Biochemist: The target is the UPF0102 protein Amuc_0553 from Akkermansia: MYGELAAASFLRAEGCVILRRNWRPVRGGELDIVCREGECLVFVEVKTRTGNGYGGARRAVNARKRALIRRGAAEWLRLLPEPVNSRYDVVEVLYREGMPPEFRHIRGAFGAKDLPAS

The starting binder is a nanobody, numbered sequentially along its chain: QVQLVETGGGLVQAGGSLRLSCAASGNISRIFLMGWFRQAPGKQRELVAAIFSDGRTNYADSVKGRFTISRDNTKGSVYLQMNSLKPEDTAVYYCAAFEVRGGRLTSDYWGRGTQVTVSS

Backbone model:
Amino acid sequence: MYGELAAASFLRAEGCVILRRNWRPVRGGELDIVCREGECLVFVEVKTRTGNGYGGARRAVNARKRALIRRGAAEWLRLLPEPVNSRYDVVEVLYREGMPPEFRHIRGAFGAKDLPAS
Amino acid sequence: QVQLVETGGGLVQAGGSLRLSCAASGNISRIFLMGWFRQAPGKQRELVAAIFSDGRTNYADSVKGRFTISRDNTKGSVYLQMNSLKPEDTAVYYCAAFEVRGGRLTSDYWGRGTQVTVSS
Repeated sequence: MYGELAAASFLRAEGCVILRRNWRPVRGGELDIVCREGECLVFVEVKTRTGNGYGGARRAVNARKRALIRRGAAEWLRLLPEPVNSRYDVVEVLYREGMPPEFRHIRGAFGAKDLPAS
Repeated sequence: QVQLVETGGGLVQAGGSLRLSCAASGNISRIFLMGWFRQAPGKQRELVAAIFSDGRTNYADSVKGRFTISRDNTKGSVYLQMNSLKPEDTAVYYCAAFEVRGGRLTSDYWGRGTQVTVSS
């Protein structure tokens, strides 16, 4: 599964246009989903969780993962003729046994550049 | 303003081939990405293949190795060669173009669609 497929379907239902999934450019970096929401280019990280996790604490994307995402985004942005409004989102997919998945869309989950946590 | 017109859809048996064409007219100078999306009844419209202005391509996993997107740089036309067609490829196929203008991304440019029907 398939959390990325579920997240993509969820984003389409919210009106997003999916432009790329699972992008791993040669120069490094990684993006789970690249989409357009309105007039904004959105780089989405998908986090899949099961309901047997305690409270889902610590859902933030860590600094190493954010760096990989930013590198992937930079490579995607090089394909554009000019700078565009863009942001980084997280979609959380929660699976619970016997239930449909739940989604939480965290818009602007982190900025274009972050400092280490400490 | 950009207008997109698809041609080449039709009925074909499984295992067969079709070639879709998308003619673009108007001011295409700011188009950075053109591509094909498809929508089967009761399903969401999803990306099939895309081609960037620099020639790089992007494919949905379900069509990799079977479909090829290409572009005629002189006309701005985009083509989708569809080989080894399966009944699950049955859908209306839409051409789309995406431009950047003033830091904004838009996909206001969609064709009317062309029906592709793959019989078993």

Where do they meet?

Structural biologist: The binder's framework and CDRs cover target Val17, Leu19, Trp76 and Leu79. CDR3 also reaches the target loop from Leu80 to Asn85, along with Arg36, Glu39 and Leu41. All structures and binding effects here are computed, and none is measured.

Biochemist: Each step mutates the parent, the best design so far. Does G102R, in CDR3, hurt binding?

Structural biologist: No, predicted binding is essentially unchanged. Like glycine, arginine only grazes target Glu82, so its charge gains no salt bridge. The parent stays.

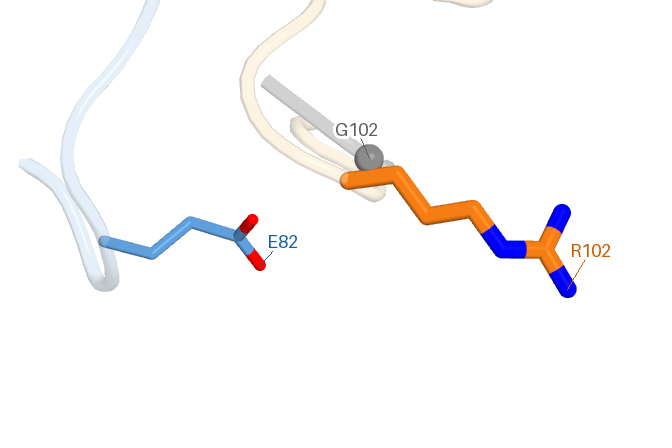
G102R near target Glu82, with the old side chain gray, the new one orange and target residues blue. Only one of the repeated predictions is pictured each time, with dashes for its possible hydrogen bonds; some don't hold up in repeat predictions, and the text doesn't count them.

Biochemist: How does R104K, in CDR3, rate for affinity?

Structural biologist: Most likely null, by prediction. Lysine keeps arginine's packing and salt bridge with target Glu39, so either positive side chain seems to serve. Extra contacts from neighboring residues to target Val84 and Asn85 bring no clear benefit.

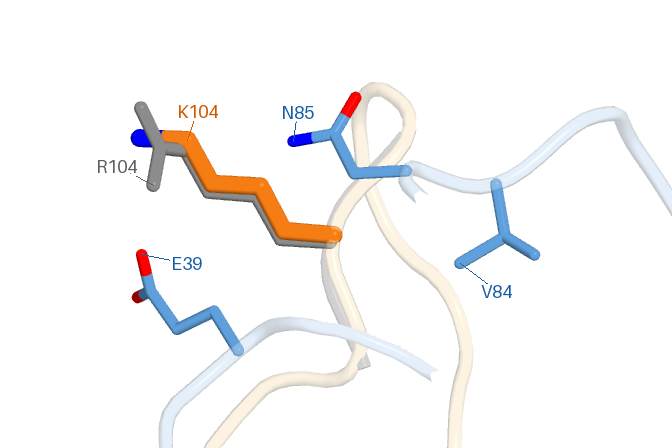
R104K with target Glu39, Val84 and Asn85.

Biochemist: Compared with the parent, does V100R in CDR3 improve binding?

Structural biologist: No, predicted binding declines sharply, and the binder cannot be placed reliably. Valine rests against target Pro81, Glu82 and Val84. Despite the glutamate, this spot is probably too snug and nonpolar for a long, charged side chain.

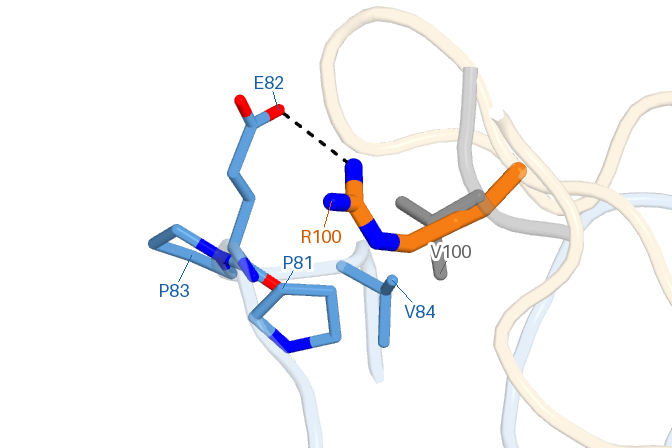
V100R with target Pro81, Glu82, Pro83 and Val84.

Biochemist: Will the target be bound less tightly after G103H, in CDR3?

Structural biologist: No, about equally tightly in the model. Glycine's backbone hydrogen bond to target Glu82 goes, but histidine lies against target Pro83 and hydrogen-bonds to its backbone, apparently an even trade. The main-chain bond with target Asn85 survives.

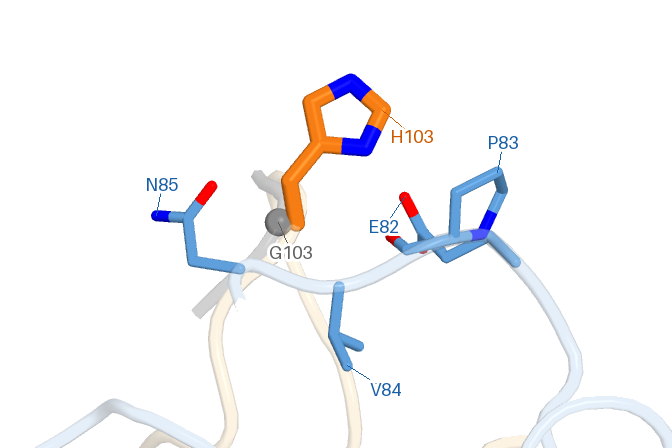
G103H with target Glu82, Pro83, Val84 and Asn85.

Biochemist: Is L105I, in CDR3, a gain or a loss?

Structural biologist: Seemingly a wash in the prediction. Isoleucine gives up leucine's packing on target Glu39, but keeps their backbone hydrogen bond and still leans on target Arg36 and Leu41. Either hydrophobic shape appears to fit.

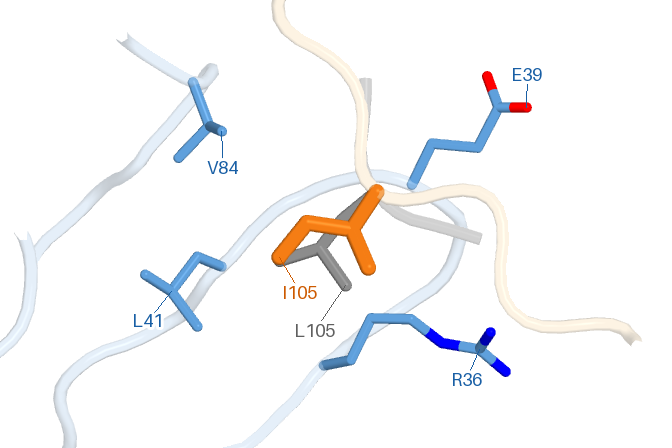
L105I with target Arg36, Glu39, Leu41 and Val84.

Biochemist: Would T57V, in CDR2, make binding worse or better?

Structural biologist: Neither, as modelled. Threonine and valine both hardly reach target Arg20, so the hydroxyl has little to do there. Binder Lys64 no longer sits near that arginine's like charge, with no evident reward.

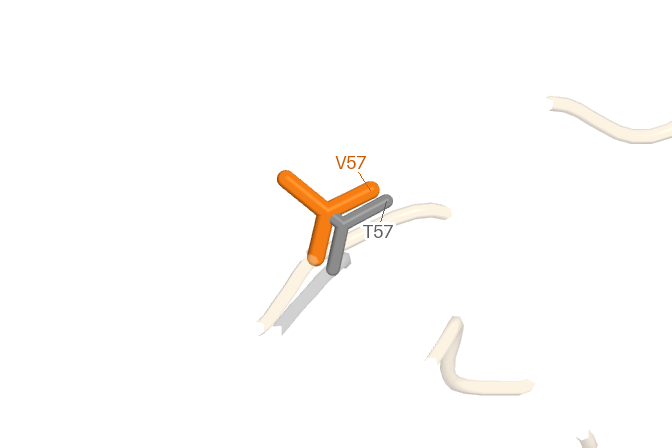
T57V, with no target residue near enough to be drawn.

Biochemist: Does G103V hurt binding?

Structural biologist: Yes, badly: the prediction yields no trustworthy complex. Glycine bonds through its backbone to target Glu82 and Asn85. Since histidine is tolerated, I suspect that valine's branching next to the main chain strains the loop.

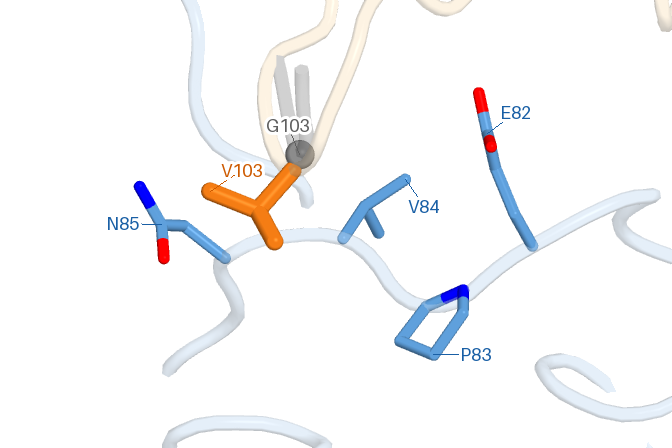
G103V with target Glu82, Pro83, Val84 and Asn85.

Biochemist: Is D54N, in CDR2, positive, negative or null for affinity?

Structural biologist: Most likely positive, by prediction. Both residues merely brush target Leu79, so the contacts don't explain it. Perhaps a neutral amide sits more easily than a charge beside that nonpolar surface. This design becomes the parent.

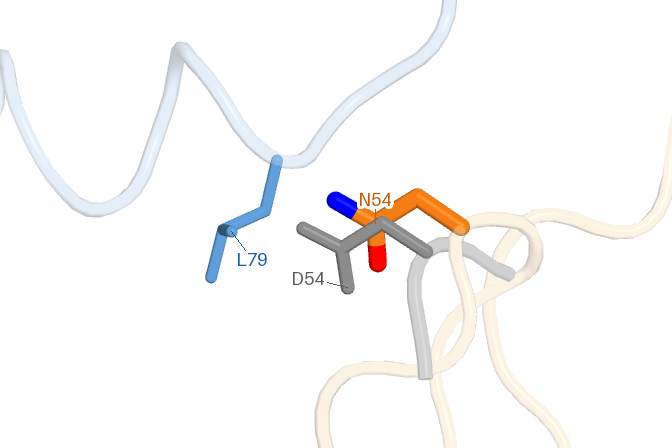
D54N near target Leu79.

Biochemist: Does V100L improve on that parent?

Structural biologist: Yes, predicted binding improves. Leucine keeps valine's contacts with target Pro81, Glu82 and Val84 and extends to Leu80, plausibly filling spare hydrophobic space. Binder Phe52 now meets target Leu80 too, binder Leu105 meets target Val84, and binder Ser107 gains a backbone hydrogen bond to target Arg36. The parent now carries D54N and V100L.

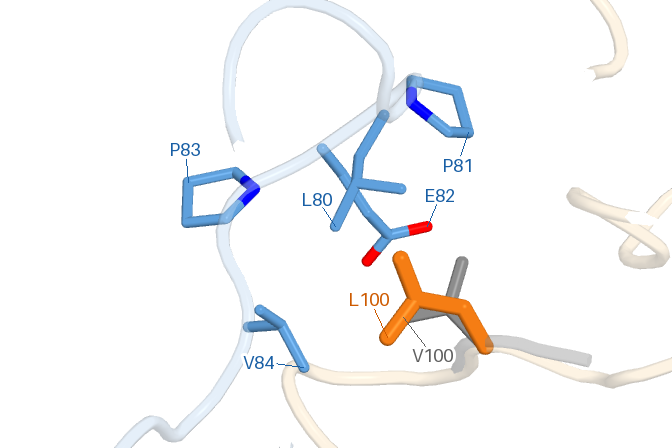
V100L with the target loop from Leu80 to Val84.

Biochemist: Is the target held less tightly after N58D, in CDR2?

Structural biologist: No, the computed hold is about the same. Aspartate forms a salt bridge with target Arg20, replacing asparagine's hydrogen bonds to that residue and the backbone of target Leu19. Binder Ser107's bond also goes. The changes seem to cancel, and the parent stays.

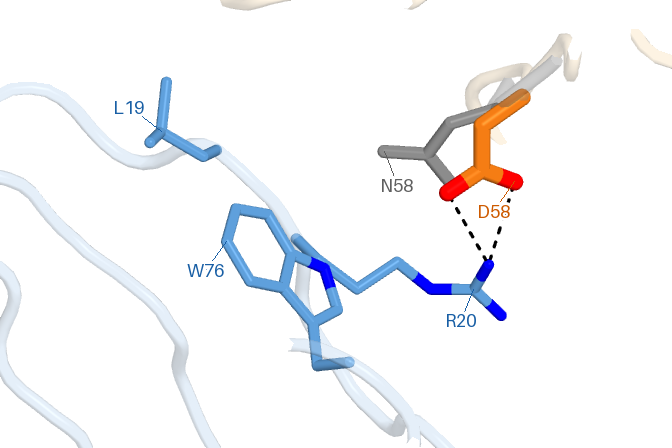
N58D with target Leu19, Arg20 and Trp76.

Biochemist: Gain or loss for S107I, in CDR3?

Structural biologist: Seemingly a loss in predicted binding. Serine's backbone hydrogen bond to target Arg36 disappears and isoleucine scarcely reaches that residue, although binder Thr106 now packs against target Glu39. N58D loses the same bond without harm, so isoleucine's bulk or branching may also matter.

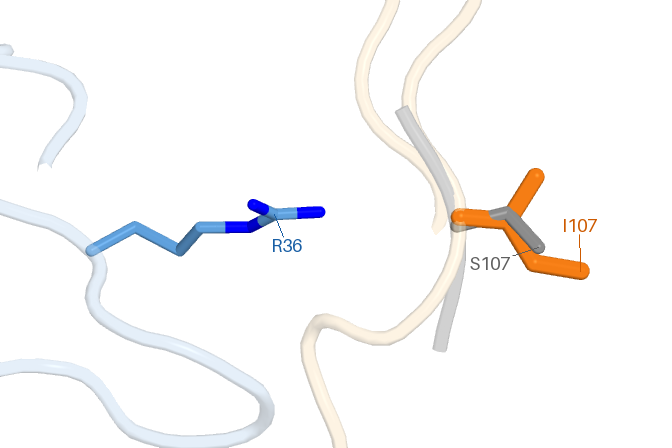
S107I with target Arg36.

Biochemist: Would R56S, in CDR2, be worse or better?

Structural biologist: Neither, the model suggests. Arginine lies along target Leu79, which serine is almost too short to reach, and binder Ser107's bond drops out again. Both contacts look dispensable.

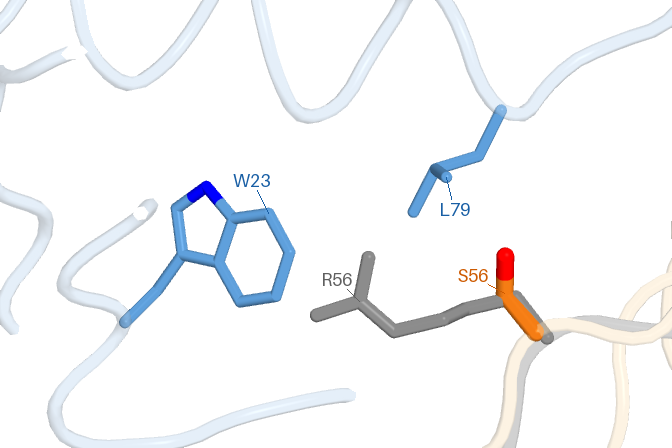
R56S with target Trp23 and Leu79.

Biochemist: Does D108N, in CDR3, hurt binding?

Structural biologist: Yes, severely in the prediction, leaving no dependable binding arrangement. Aspartate packs against target Arg36 and forms a salt bridge with it. Asparagine is nearly the same shape but neutral, which points to the charge as what matters.

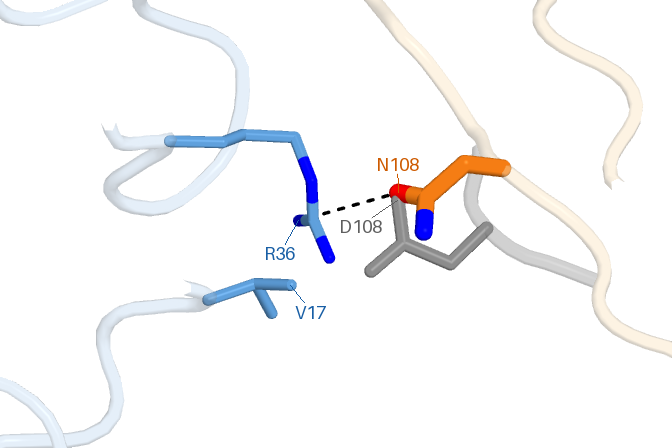
D108N with target Val17 and Arg36.

Biochemist: How would you rate the L100F mutation?

Structural biologist: Most likely strongly negative, as computed. Phenylalanine keeps target Val84 but loses leucine's contacts with Leu80, Pro81 and Glu82. Binder Leu105 parts from target Val84, and binder Ser107 loses its bond. The rigid ring is probably too large for the space leucine fills.

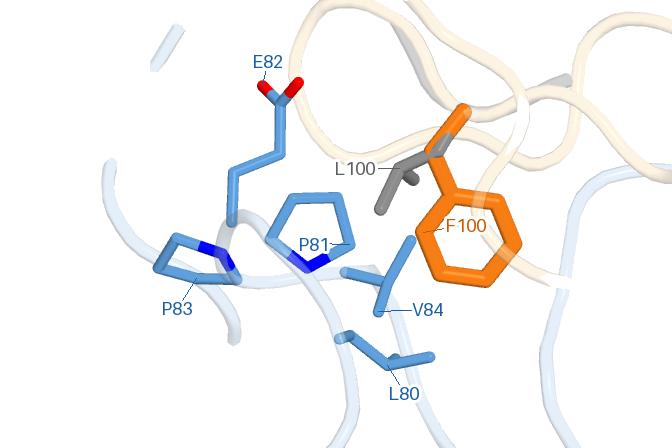
L100F with the target loop from Leu80 to Val84.

Biochemist: Does G103R bind better than the parent?

Structural biologist: No, predicted binding is on a par. Arginine keeps glycine's main-chain bond with target Asn85, adds further bonding there, and lies across target Pro83 and Val84. Binder Leu100 slips off target Pro81, perhaps offsetting that. Evidently a large side chain can fit at 103.

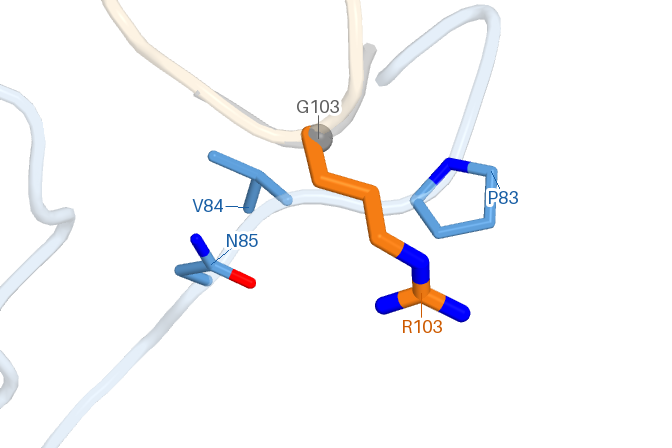
G103R with target Pro83, Val84 and Asn85.

Biochemist: Will G103D loosen the hold on the target?

Structural biologist: Yes, it is expected to be far looser, and no credible complex emerges. Glycine's backbone bond with target Asn85 may be disrupted. With histidine and arginine accepted, size is an unlikely cause; repulsion from nearby target Glu82 is more plausible.

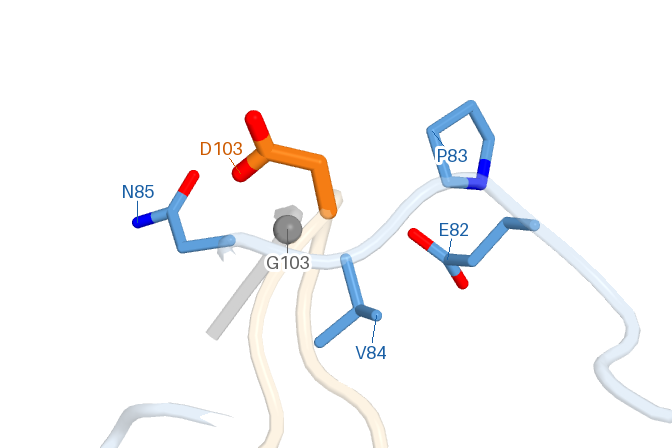
G103D laid onto the parent's pose, with target Glu82, Pro83, Val84 and Asn85.

Biochemist: Is F98W, in CDR3, a gain or a loss?

Structural biologist: Seemingly a large loss, by prediction. Phenylalanine covers target Val17 and Leu19, whereas tryptophan keeps only Leu19, and binder Ser107's bond goes. The bigger ring probably cannot settle onto the same patch.

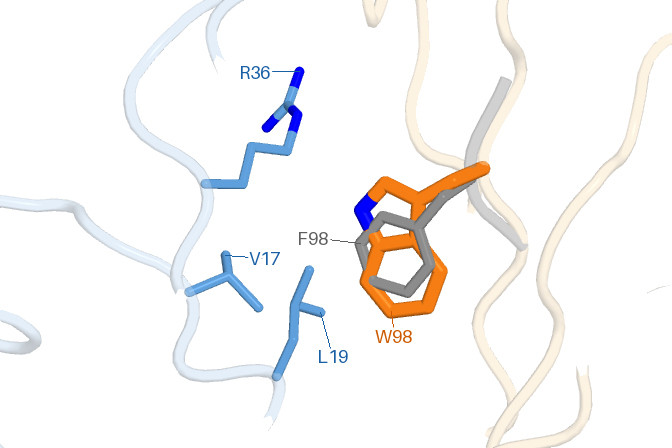
F98W with target Val17, Leu19 and Arg36.

Biochemist: Which design is best overall?

Structural biologist: The one carrying D54N and V100L. It is predicted to bind far better than the start, with a confidently modelled interface: QVQLVETGGGLVQAGGSLRLSCAASGNISRIFLMGWFRQAPGKQRELVAAIFSNGRTNYADSVKGRFTISRDNTKGSVYLQMNSLKPEDTAVYYCAAFELRGGRLTSDYWGRGTQVTVSS

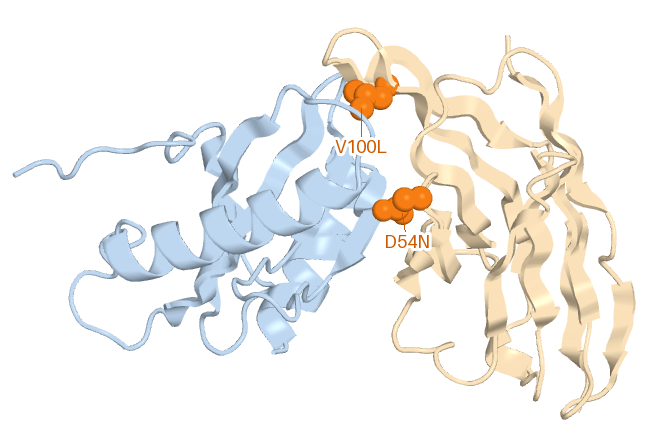
The whole final complex, target pale blue and binder pale orange, with side chains that differ from the start as orange spheres.

Biochemist: What does this target want from a binder?

Structural biologist: The predictions favor closely fitted hydrophobic side chains in CDR3: Phe98 on target Val17 and Leu19, Leu100 against the target's Leu80 to Val84 loop, and leucine or isoleucine at 105 by target Leu41. They also favor Asp108 opposite target Arg36, and neutral asparagine over aspartate at 54. Either arginine or lysine at 104 pairs with target Glu39, while glycine, histidine or arginine at 103 preserves the backbone bond to target Asn85.

Binder Phe32, Phe37, Leu47 and Phe52 supply more nonpolar packing, and Gln44 hydrogen-bonds to target Ser9, though no step tests them. Positions 56, 57, 58 and 102 tolerate the mutations tried. The predictions warn against tryptophan at 98, arginine or phenylalanine at 100, valine or aspartate at 103, isoleucine at 107, and removing the charge at 108.